The target is a bacterial toxin of the RelE/ParE family, from a type II toxin-antitoxin system.

Target sequence: MTPVRFLRDAQRELVETARYYERCSSGLGGSFLDEIARVVEFLSNHPEAGRPLGSGYRRLLAQRFPYALIYRVTDKGVICVAVAHARRDPGYWRRRNRRST

Starting binder, a 73-residue minibinder: EEIFEAFEEVLKRFSPDDGEFFRRLFEKSLKHHKSPSALVILLFILASSSSSSSRIAAAYYRYFDLILERLSR

Structure prediction before any mutation:
Amino acid sequence: MTPVRFLRDAQRELVETARYYERCSSGLGGSFLDEIARVVEFLSNHPEAGRPLGSGYRRLLAQRFPYALIYRVTDKGVICVAVAHARRDPGYWRRRNRRST
Amino acid sequence: EEIFEAFEEVLKRFSPDDGEFFRRLFEKSLKHHKSPSALVILLFILASSSSSSSRIAAAYYRYFDLILERLSR
């Protein structure tokens, strides 16, 4: 099992999205978090399952909500850099991981 | 019982506003006869990302098999 960690910006996105759904309908925030937990569990067992995005990033879509985990696989495990709405500007999360080039 | 106590320990790692939000979700899950297992393990992962507490890691391992059983669809 590969460890999964979330950058602070990704954690914030996860919590904000859960709050949004819970305001929409009681219990929906919990359903969102349940779906993300399934995705994280799957990712910990299959870290290379997500679609490659270049520069080492991968994207794994949730099935029940229009959100994806954007992540990298490193020597120390999986690092989730964003919990991104499918319609959000692609690549907005790239600044969260500095590149020297 | 055990899940409830582990959940309260994890909640202490978040802001008061976020902790209150998660507790409300946990209580709603119980009232609707849903298992809160996935919520608990996800919050442990989040807390572990910002903390290296061995107590949180131990709680994660304790509930891990239960969560896997519930998520094995």
């Amino acid at each position: 099992m590969t460890p999964v960690r979330f950058l602070r910006d990704a954690q914030r996105e996860l919590v904000e999205t859960a709050r949004y759904y819970e305001r929409c309908s009681s219990g929906l925030g919990g359903s969102f978090l349940d779906e993300i937990a399934r995705v994280v569990e799957f990712l910990s067992n299959h870290p290379e399952a997500g679609r490659p995005l270049g520069s080492g990033y991968r994207r794994l879509l949730a099935q029940r909500f229009p959100y994806a985990l954007i992540y990298r696989v490193t020597d120390k495990g999986v690092i989730c850099v964003a919990v991104a709405h499918a319609r959000r500007d692609p690549g907005y999360w790239r600044r969260r991981n500095r590149r020297s080039t | 019982e055990e899940i409830f106590e582990a959940f309260e320990e994890v909640l202490k790692r978040f802001s008061p506003d976020d902790g209150e939000f998660f507790r409300r979700l946990f209580e709603k899950s119980l009232k609707h006869h849903k298992s809160p297992s996935a919520l608990v393990i996800l919050l442990f992962i989040l807390a572990s990302s910002s903390s290296s507490s061995s107590r949180i890691a131990a709680a994660y391992y304790r509930y891990f098999d239960l969560i896997l059983e519930r998520l094995s669809r």

The site spans two helical stretches of the target, roughly Arg8 to Glu22 and Gly30 to Ser44, plus the strand around Phe6. All structures and outcomes here are model predictions, and experiments could tell a different story.

## Mutant 1: Ser29 and Arg73

What happens with arginine in place of the binder's Ser29, in helix 2, and glutamine in place of its terminal Arg73? Neither original residue touches the target steadily.

Result: Computed binding goes up, making this the current lead. Arg29 forms a salt bridge with target Asp34 and a hydrogen bond to the Gly30 backbone, while Gln73 stays free. Binder Leu46 gains a backbone hydrogen bond to target Gln11. The new charge pair is a plausible cause, though neither substitution is tested alone.

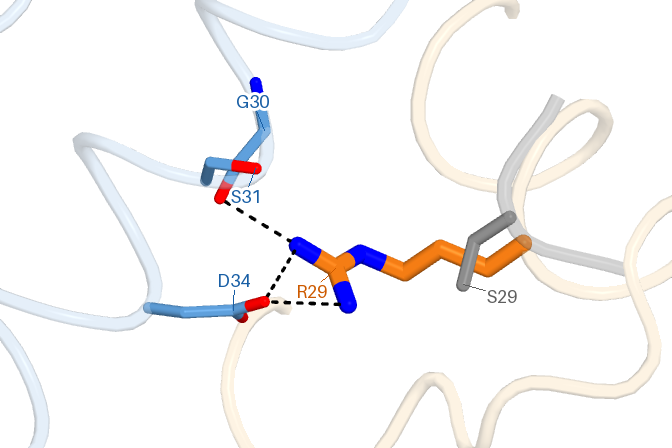
Arginine in place of Ser29 near target Gly30, Ser31 and Asp34, with the old side chain gray, the new one orange and target residues blue. Each close-up shows one of several predicted models, with close polar atoms joined by dashes; the text goes by what most predictions agree on, which may be fewer bonds.

## Mutant 2: Phe21 and Ser49

What about lysine in place of Phe21 and aspartate in place of Ser49? In helix 2, Phe21 rests against target Ala18, Arg19 and Glu22. In helix 3, Ser49 touches target Arg5 and Phe6 and hydrogen-bonds to the Phe6 backbone.

Result: The mutant scores far below the current lead, with no reliable bound structure. Losing the aromatic surface or putting charge against the strand could each be responsible.

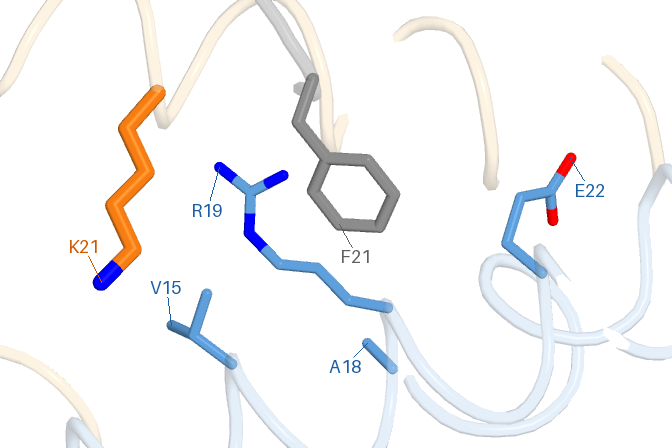
Lysine in place of Phe21, overlaid on the earlier pose near target Val15, Ala18, Arg19 and Glu22.

## Mutant 3: Asp18

Asp18, in helix 2, forms a salt bridge with target Arg19. How does glutamate in place of Asp18 fare?

Result: It is predicted to be harmful. Glu18 only grazes target Val15 and Arg19, although binder Leu39 gains contact with target Leu33. The charge is unchanged, so the longer side chain probably misplaces the carboxylate.

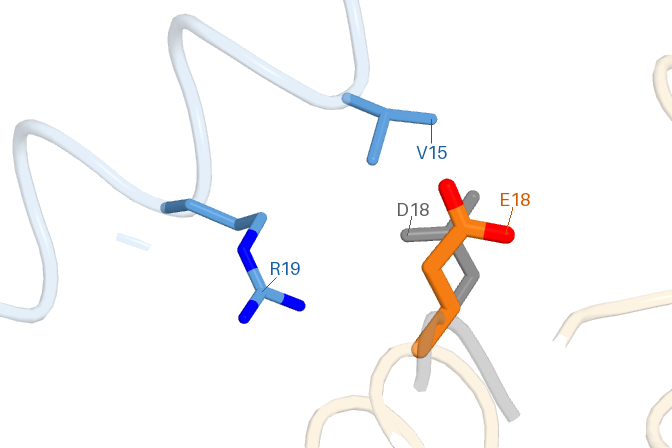
Glutamate in place of Asp18, with target Val15 and Arg19.

## Mutant 4: Arg13

What does glutamate in place of Arg13 do? This helix 1 residue has no lasting contact with the target.

Result: The mutant outperforms in silico and becomes the current lead. Glu13 also stays off the target, while binder Ser50 gains a hydrogen bond to target Gln11. Local contacts do not explain the gain; extra negative charge may suit this arginine-rich toxin.

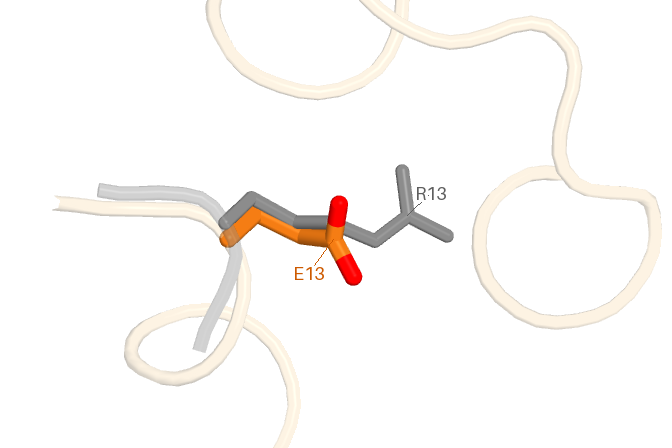
Glutamate in place of Arg13, with no target residue near enough to draw.

## Mutant 5: Leu25 and Leu42

Leu25, in helix 2, lies against target Glu22 and Gly30, and Leu42, in helix 3, against target Leu14, Leu33 and Ile36. What follows from phenylalanine in place of Leu25 and serine in place of Leu42?

Result: Computed binding drops sharply, and the model cannot place the binder confidently. Serine would leave a hydrophobic patch poorly covered and phenylalanine might crowd Gly30, but their effects cannot be separated.

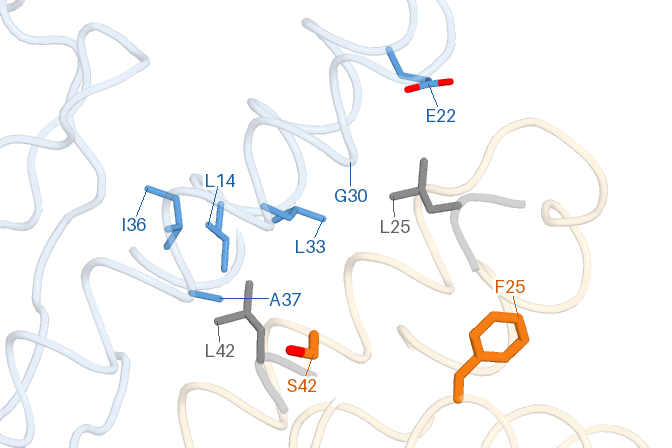
Serine in place of Leu42 and phenylalanine in place of Leu25, with target Leu14, Glu22, Gly30, Leu33, Ile36 and Ala37.

## Mutant 6: Leu46

Leu46, in helix 3, nestles against target Phe6, Gln11 and Leu14, with a backbone hydrogen bond to Gln11. What is the effect of phenylalanine in place of Leu46?

Result: It scores below the current lead. Phe46 keeps the same neighbours but loses the hydrogen bond. Binder Arg29, Leu42 and Ser49 also lose contacts with target Gly30, Leu14 and Arg5, respectively, suggesting that the ring nudges the binder out of position.

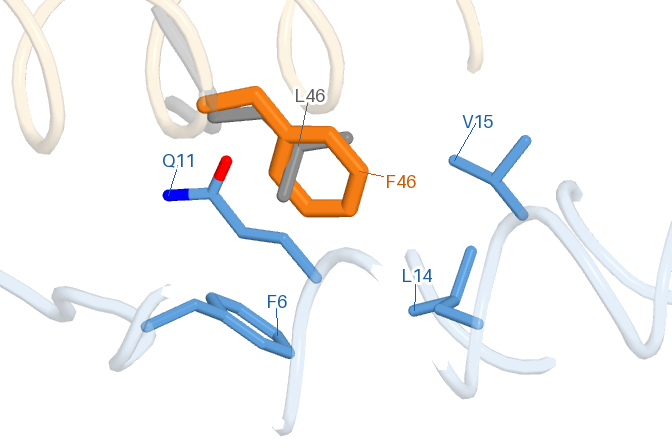
Phenylalanine in place of Leu46, with target Phe6, Gln11, Leu14 and Val15.

## Mutant 7: Ala38

Ala38, in helix 3, just brushes target Asp34 and Ala37. How does leucine in place of Ala38 compare?

Result: It is predicted to be harmless, with no clear gain, and is not kept. Leu38 contacts target Asp34, Ala37 and Arg38, and binder Leu42 reaches target Ala37. Covering this largely charged surface with a hydrophobic side chain may bring little reward.

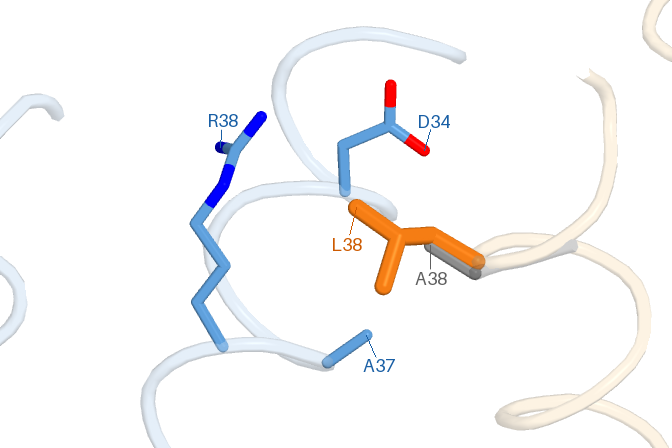
Leucine in place of Ala38, with target Asp34, Ala37 and Arg38.

## Mutant 8: Leu46

What about histidine in place of Leu46, against target Phe6, Gln11 and Leu14?

Result: The mutant underperforms badly in silico, without a dependable pose. Histidine brings a rigid ring, as phenylalanine does, and adds polarity, which this mostly hydrophobic pocket probably tolerates even less.

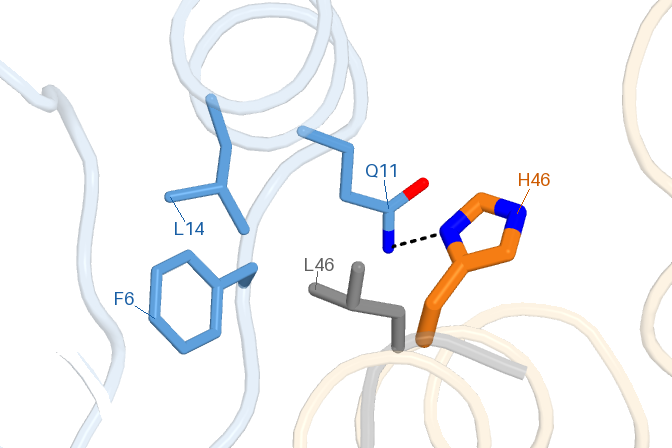
Histidine in place of Leu46, with target Phe6, Gln11 and Leu14.

## Mutant 9: Phe22

Phe22, in helix 2, leans on target Val15. What comes of isoleucine in place of Phe22?

Result: Computed binding goes down steeply. Ile22 holds no steady target contact and binder Arg29 loses its bond to target Gly30, even as binder Leu39 and Leu42 gain contact with target Leu33 and Ala37. Isoleucine seems to lack the necessary reach.

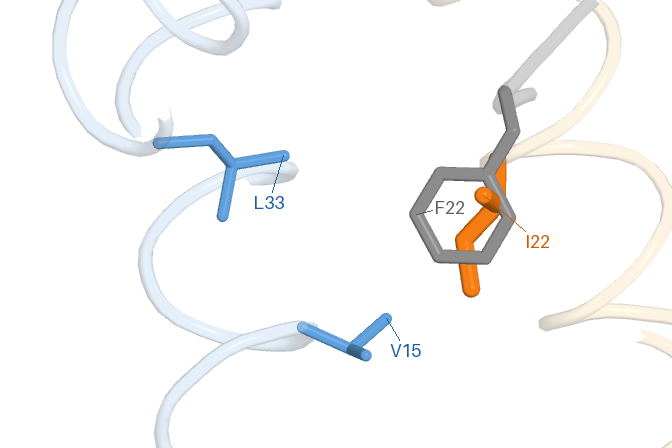
Isoleucine in place of Phe22, with target Val15 and Leu33.

## Mutant 10: Asp18 and Leu25

Asp18 pairs with target Arg19, and Leu25 covers target Glu22 and Gly30. What happens with phenylalanine in place of Asp18 and asparagine in place of Leu25?

Result: The pair is predicted to be very harmful, and no convincing complex emerges. A salt bridge and a nonpolar side chain disappear together, so either loss may matter.

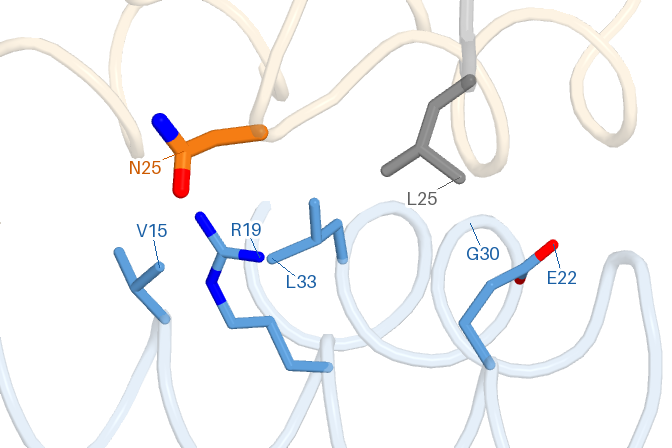
Asparagine in place of Leu25, overlaid on the earlier pose near target Glu22, Gly30 and Leu33.

## Mutant 11: Asp18 and Ser49

How does the binder fare with tyrosine in place of Asp18, the partner of target Arg19, and asparagine in place of Ser49, which bonds to the target's Phe6 backbone?

Result: It scores far below the current lead, and its placement is uncertain. Tyrosine cannot form the salt bridge and asparagine may be too large beside the strand; neither is isolated.

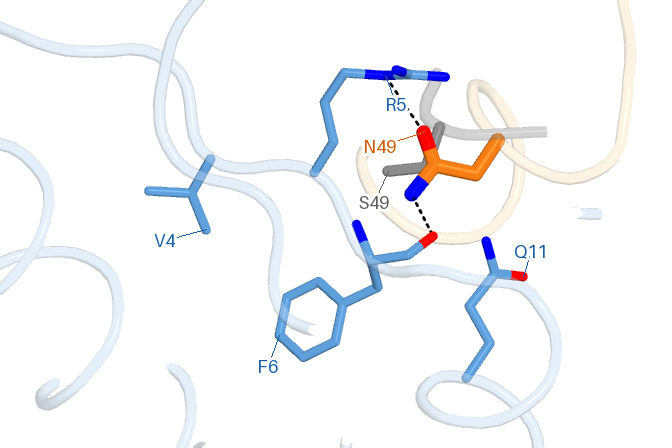
Asparagine in place of Ser49, with target Val4, Arg5, Phe6 and Gln11.

## Mutant 12: Arg29 and Leu46

Arg29 engages target Gly30 and Asp34, while Leu46 sits against target Phe6, Gln11 and Leu14. What about tyrosine in place of Arg29 and asparagine in place of Leu46?

Result: Computed binding falls a long way, leaving no trustworthy pose. A polar residue at 46 may be to blame, as with histidine, but the charge at 29 is also gone.

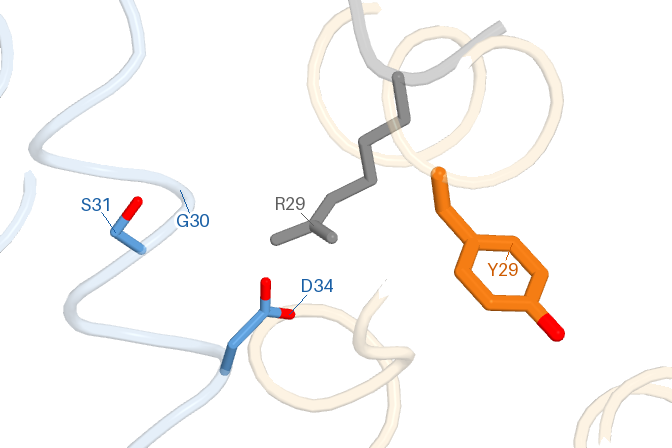
Tyrosine in place of Arg29, overlaid on the earlier pose near target Gly30, Ser31 and Asp34.

## Mutant 13: Ile41

Ile41, in helix 3, makes no steady target contact. What does tyrosine in place of Ile41 do?

Result: It is predicted to be helpful and gives the new current lead. Tyr41 lies across target Ala37, Val40 and Glu41, and binder Ala38 and Leu42 settle onto target Asp34 and Ala37. The added packing apparently outweighs the lost hydrogen bonds from binder Arg29 and Leu46.

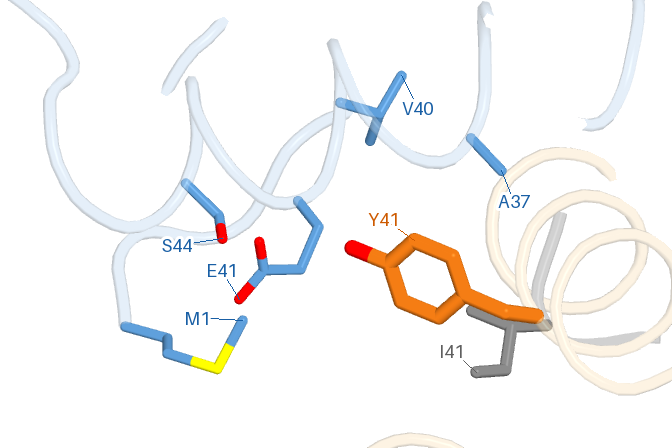
Tyrosine in place of Ile41, with target Met1, Ala37, Val40, Glu41 and Ser44.

## Mutant 14: Arg29 and Ile45

Arg29 pairs with target Asp34, and Ile45, in helix 3, touches target Phe6. What follows from leucine in place of Arg29 and methionine in place of Ile45?

Result: The mutant underperforms by a wide margin in silico, with no confidently modelled complex. The missing salt bridge, a poorer fit by flexible methionine, or both could explain this.

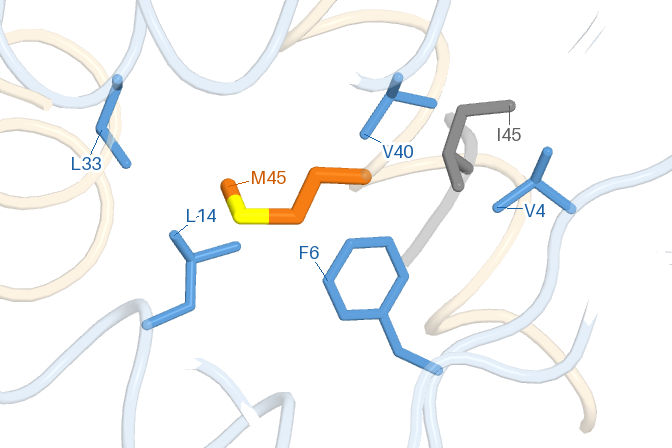
Methionine in place of Ile45, overlaid on the earlier pose near target Val4, Phe6, Leu14, Leu33 and Val40.

## Mutant 15: Leu42

Leu42 now contacts target Leu14, Leu33, Ile36 and Ala37. How does glutamate in place of Leu42 fare?

Result: It is predicted to be severely harmful, and the pose becomes unreliable. Burying a charge among nonpolar residues is probably too costly, consistent with the earlier mutant carrying polar serine here.

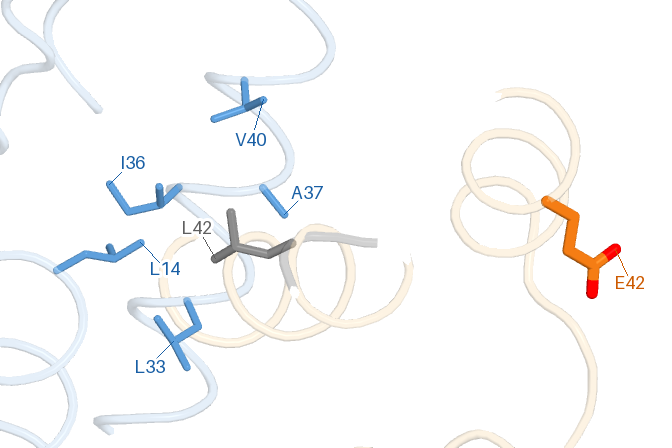
Glutamate in place of Leu42, overlaid on the earlier pose near target Leu14, Leu33, Ile36, Ala37 and Val40.

## Mutant 16: Asp17 and Ser72

Asp17, in helix 2, makes a backbone hydrogen bond to target Arg19, while Ser72, in helix 4, has no steady partner. What about glutamate in place of Asp17 and histidine in place of Ser72?

Result: The mutant scores above the current lead and replaces it. Glu17 keeps the backbone bond, His72 hydrogen-bonds to target Glu41, and binder Arg29 and Leu46 regain their hydrogen bonds. These contacts may explain the gain, but neither substitution earns sole credit.

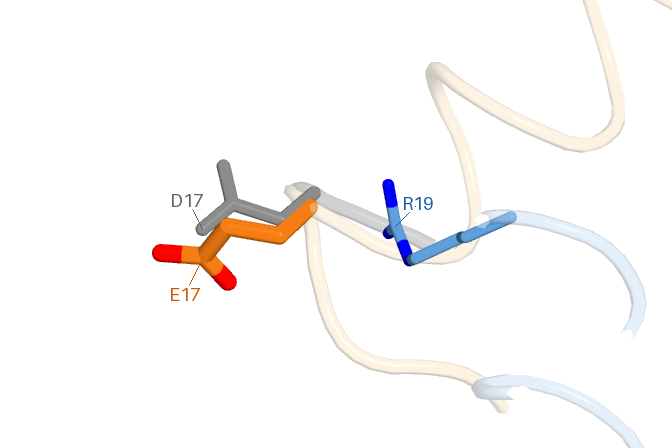
Glutamate in place of Asp17, with target Arg19.

## Mutant 17: Ala38

Ala38 now rests on target Asp34. What does leucine in place of Ala38 do in this setting?

Result: Computed binding is about level, so alanine stays. Leu38 again touches target Asp34, Ala37 and Arg38, while binder Leu42 loses target Ile36. More contact at this position again brings no clear benefit.

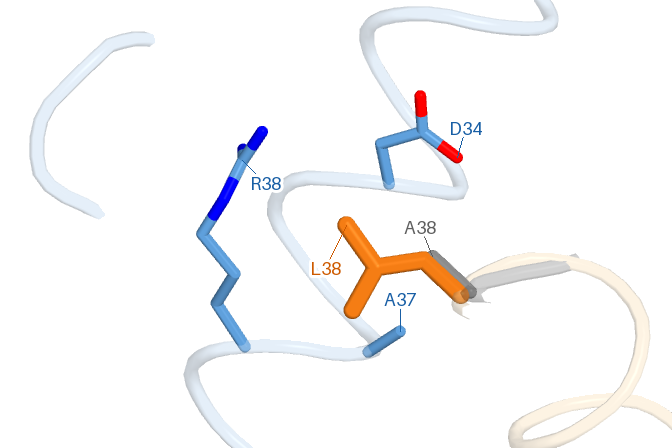
Leucine in place of Ala38, beside target Asp34, Ala37 and Arg38.

## What the predictions favor

The best design is mutant 16, carrying Glu13, Glu17, Arg29, Tyr41, His72 and Gln73. It scores far above the start, with a confidently predicted interface.

Final sequence: EEIFEAFEEVLKEFSPEDGEFFRRLFEKRLKHHKSPSALVYLLFILASSSSSSSRIAAAYYRYFDLILERLHQ

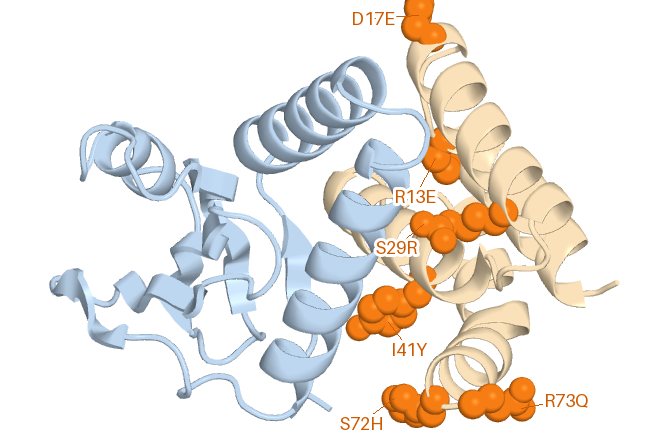
The final complex, with the target pale blue, the binder pale orange and the changed side chains as orange spheres.

The predictions favor a closely fitted hydrophobic centre: binder Leu42 against target Leu14, Leu33 and Ile36, Leu46 against target Phe6 and Leu14, and Phe22 reaching target Val15. Tyrosine at 41 extends this packing over target Ala37 and Val40.

Around that centre, they favor short, acidic Asp18 opposite target Arg19, and acidic Glu13 away from the interface. Arg29 facing target Asp34 and His72 facing target Glu41 also appear useful, though each arrives with another substitution. Binder Phe21, Leu25, Ile45 and Ser49 are sensible to keep, with the caveat that they are changed only in pairs.

The changes to avoid, by these predictions, are polar or charged residues at 42 and 46, a ring at 46, a smaller side chain at 22 and a longer acid at 18. Leucine at 38 is tolerated but offers no computed advantage over alanine.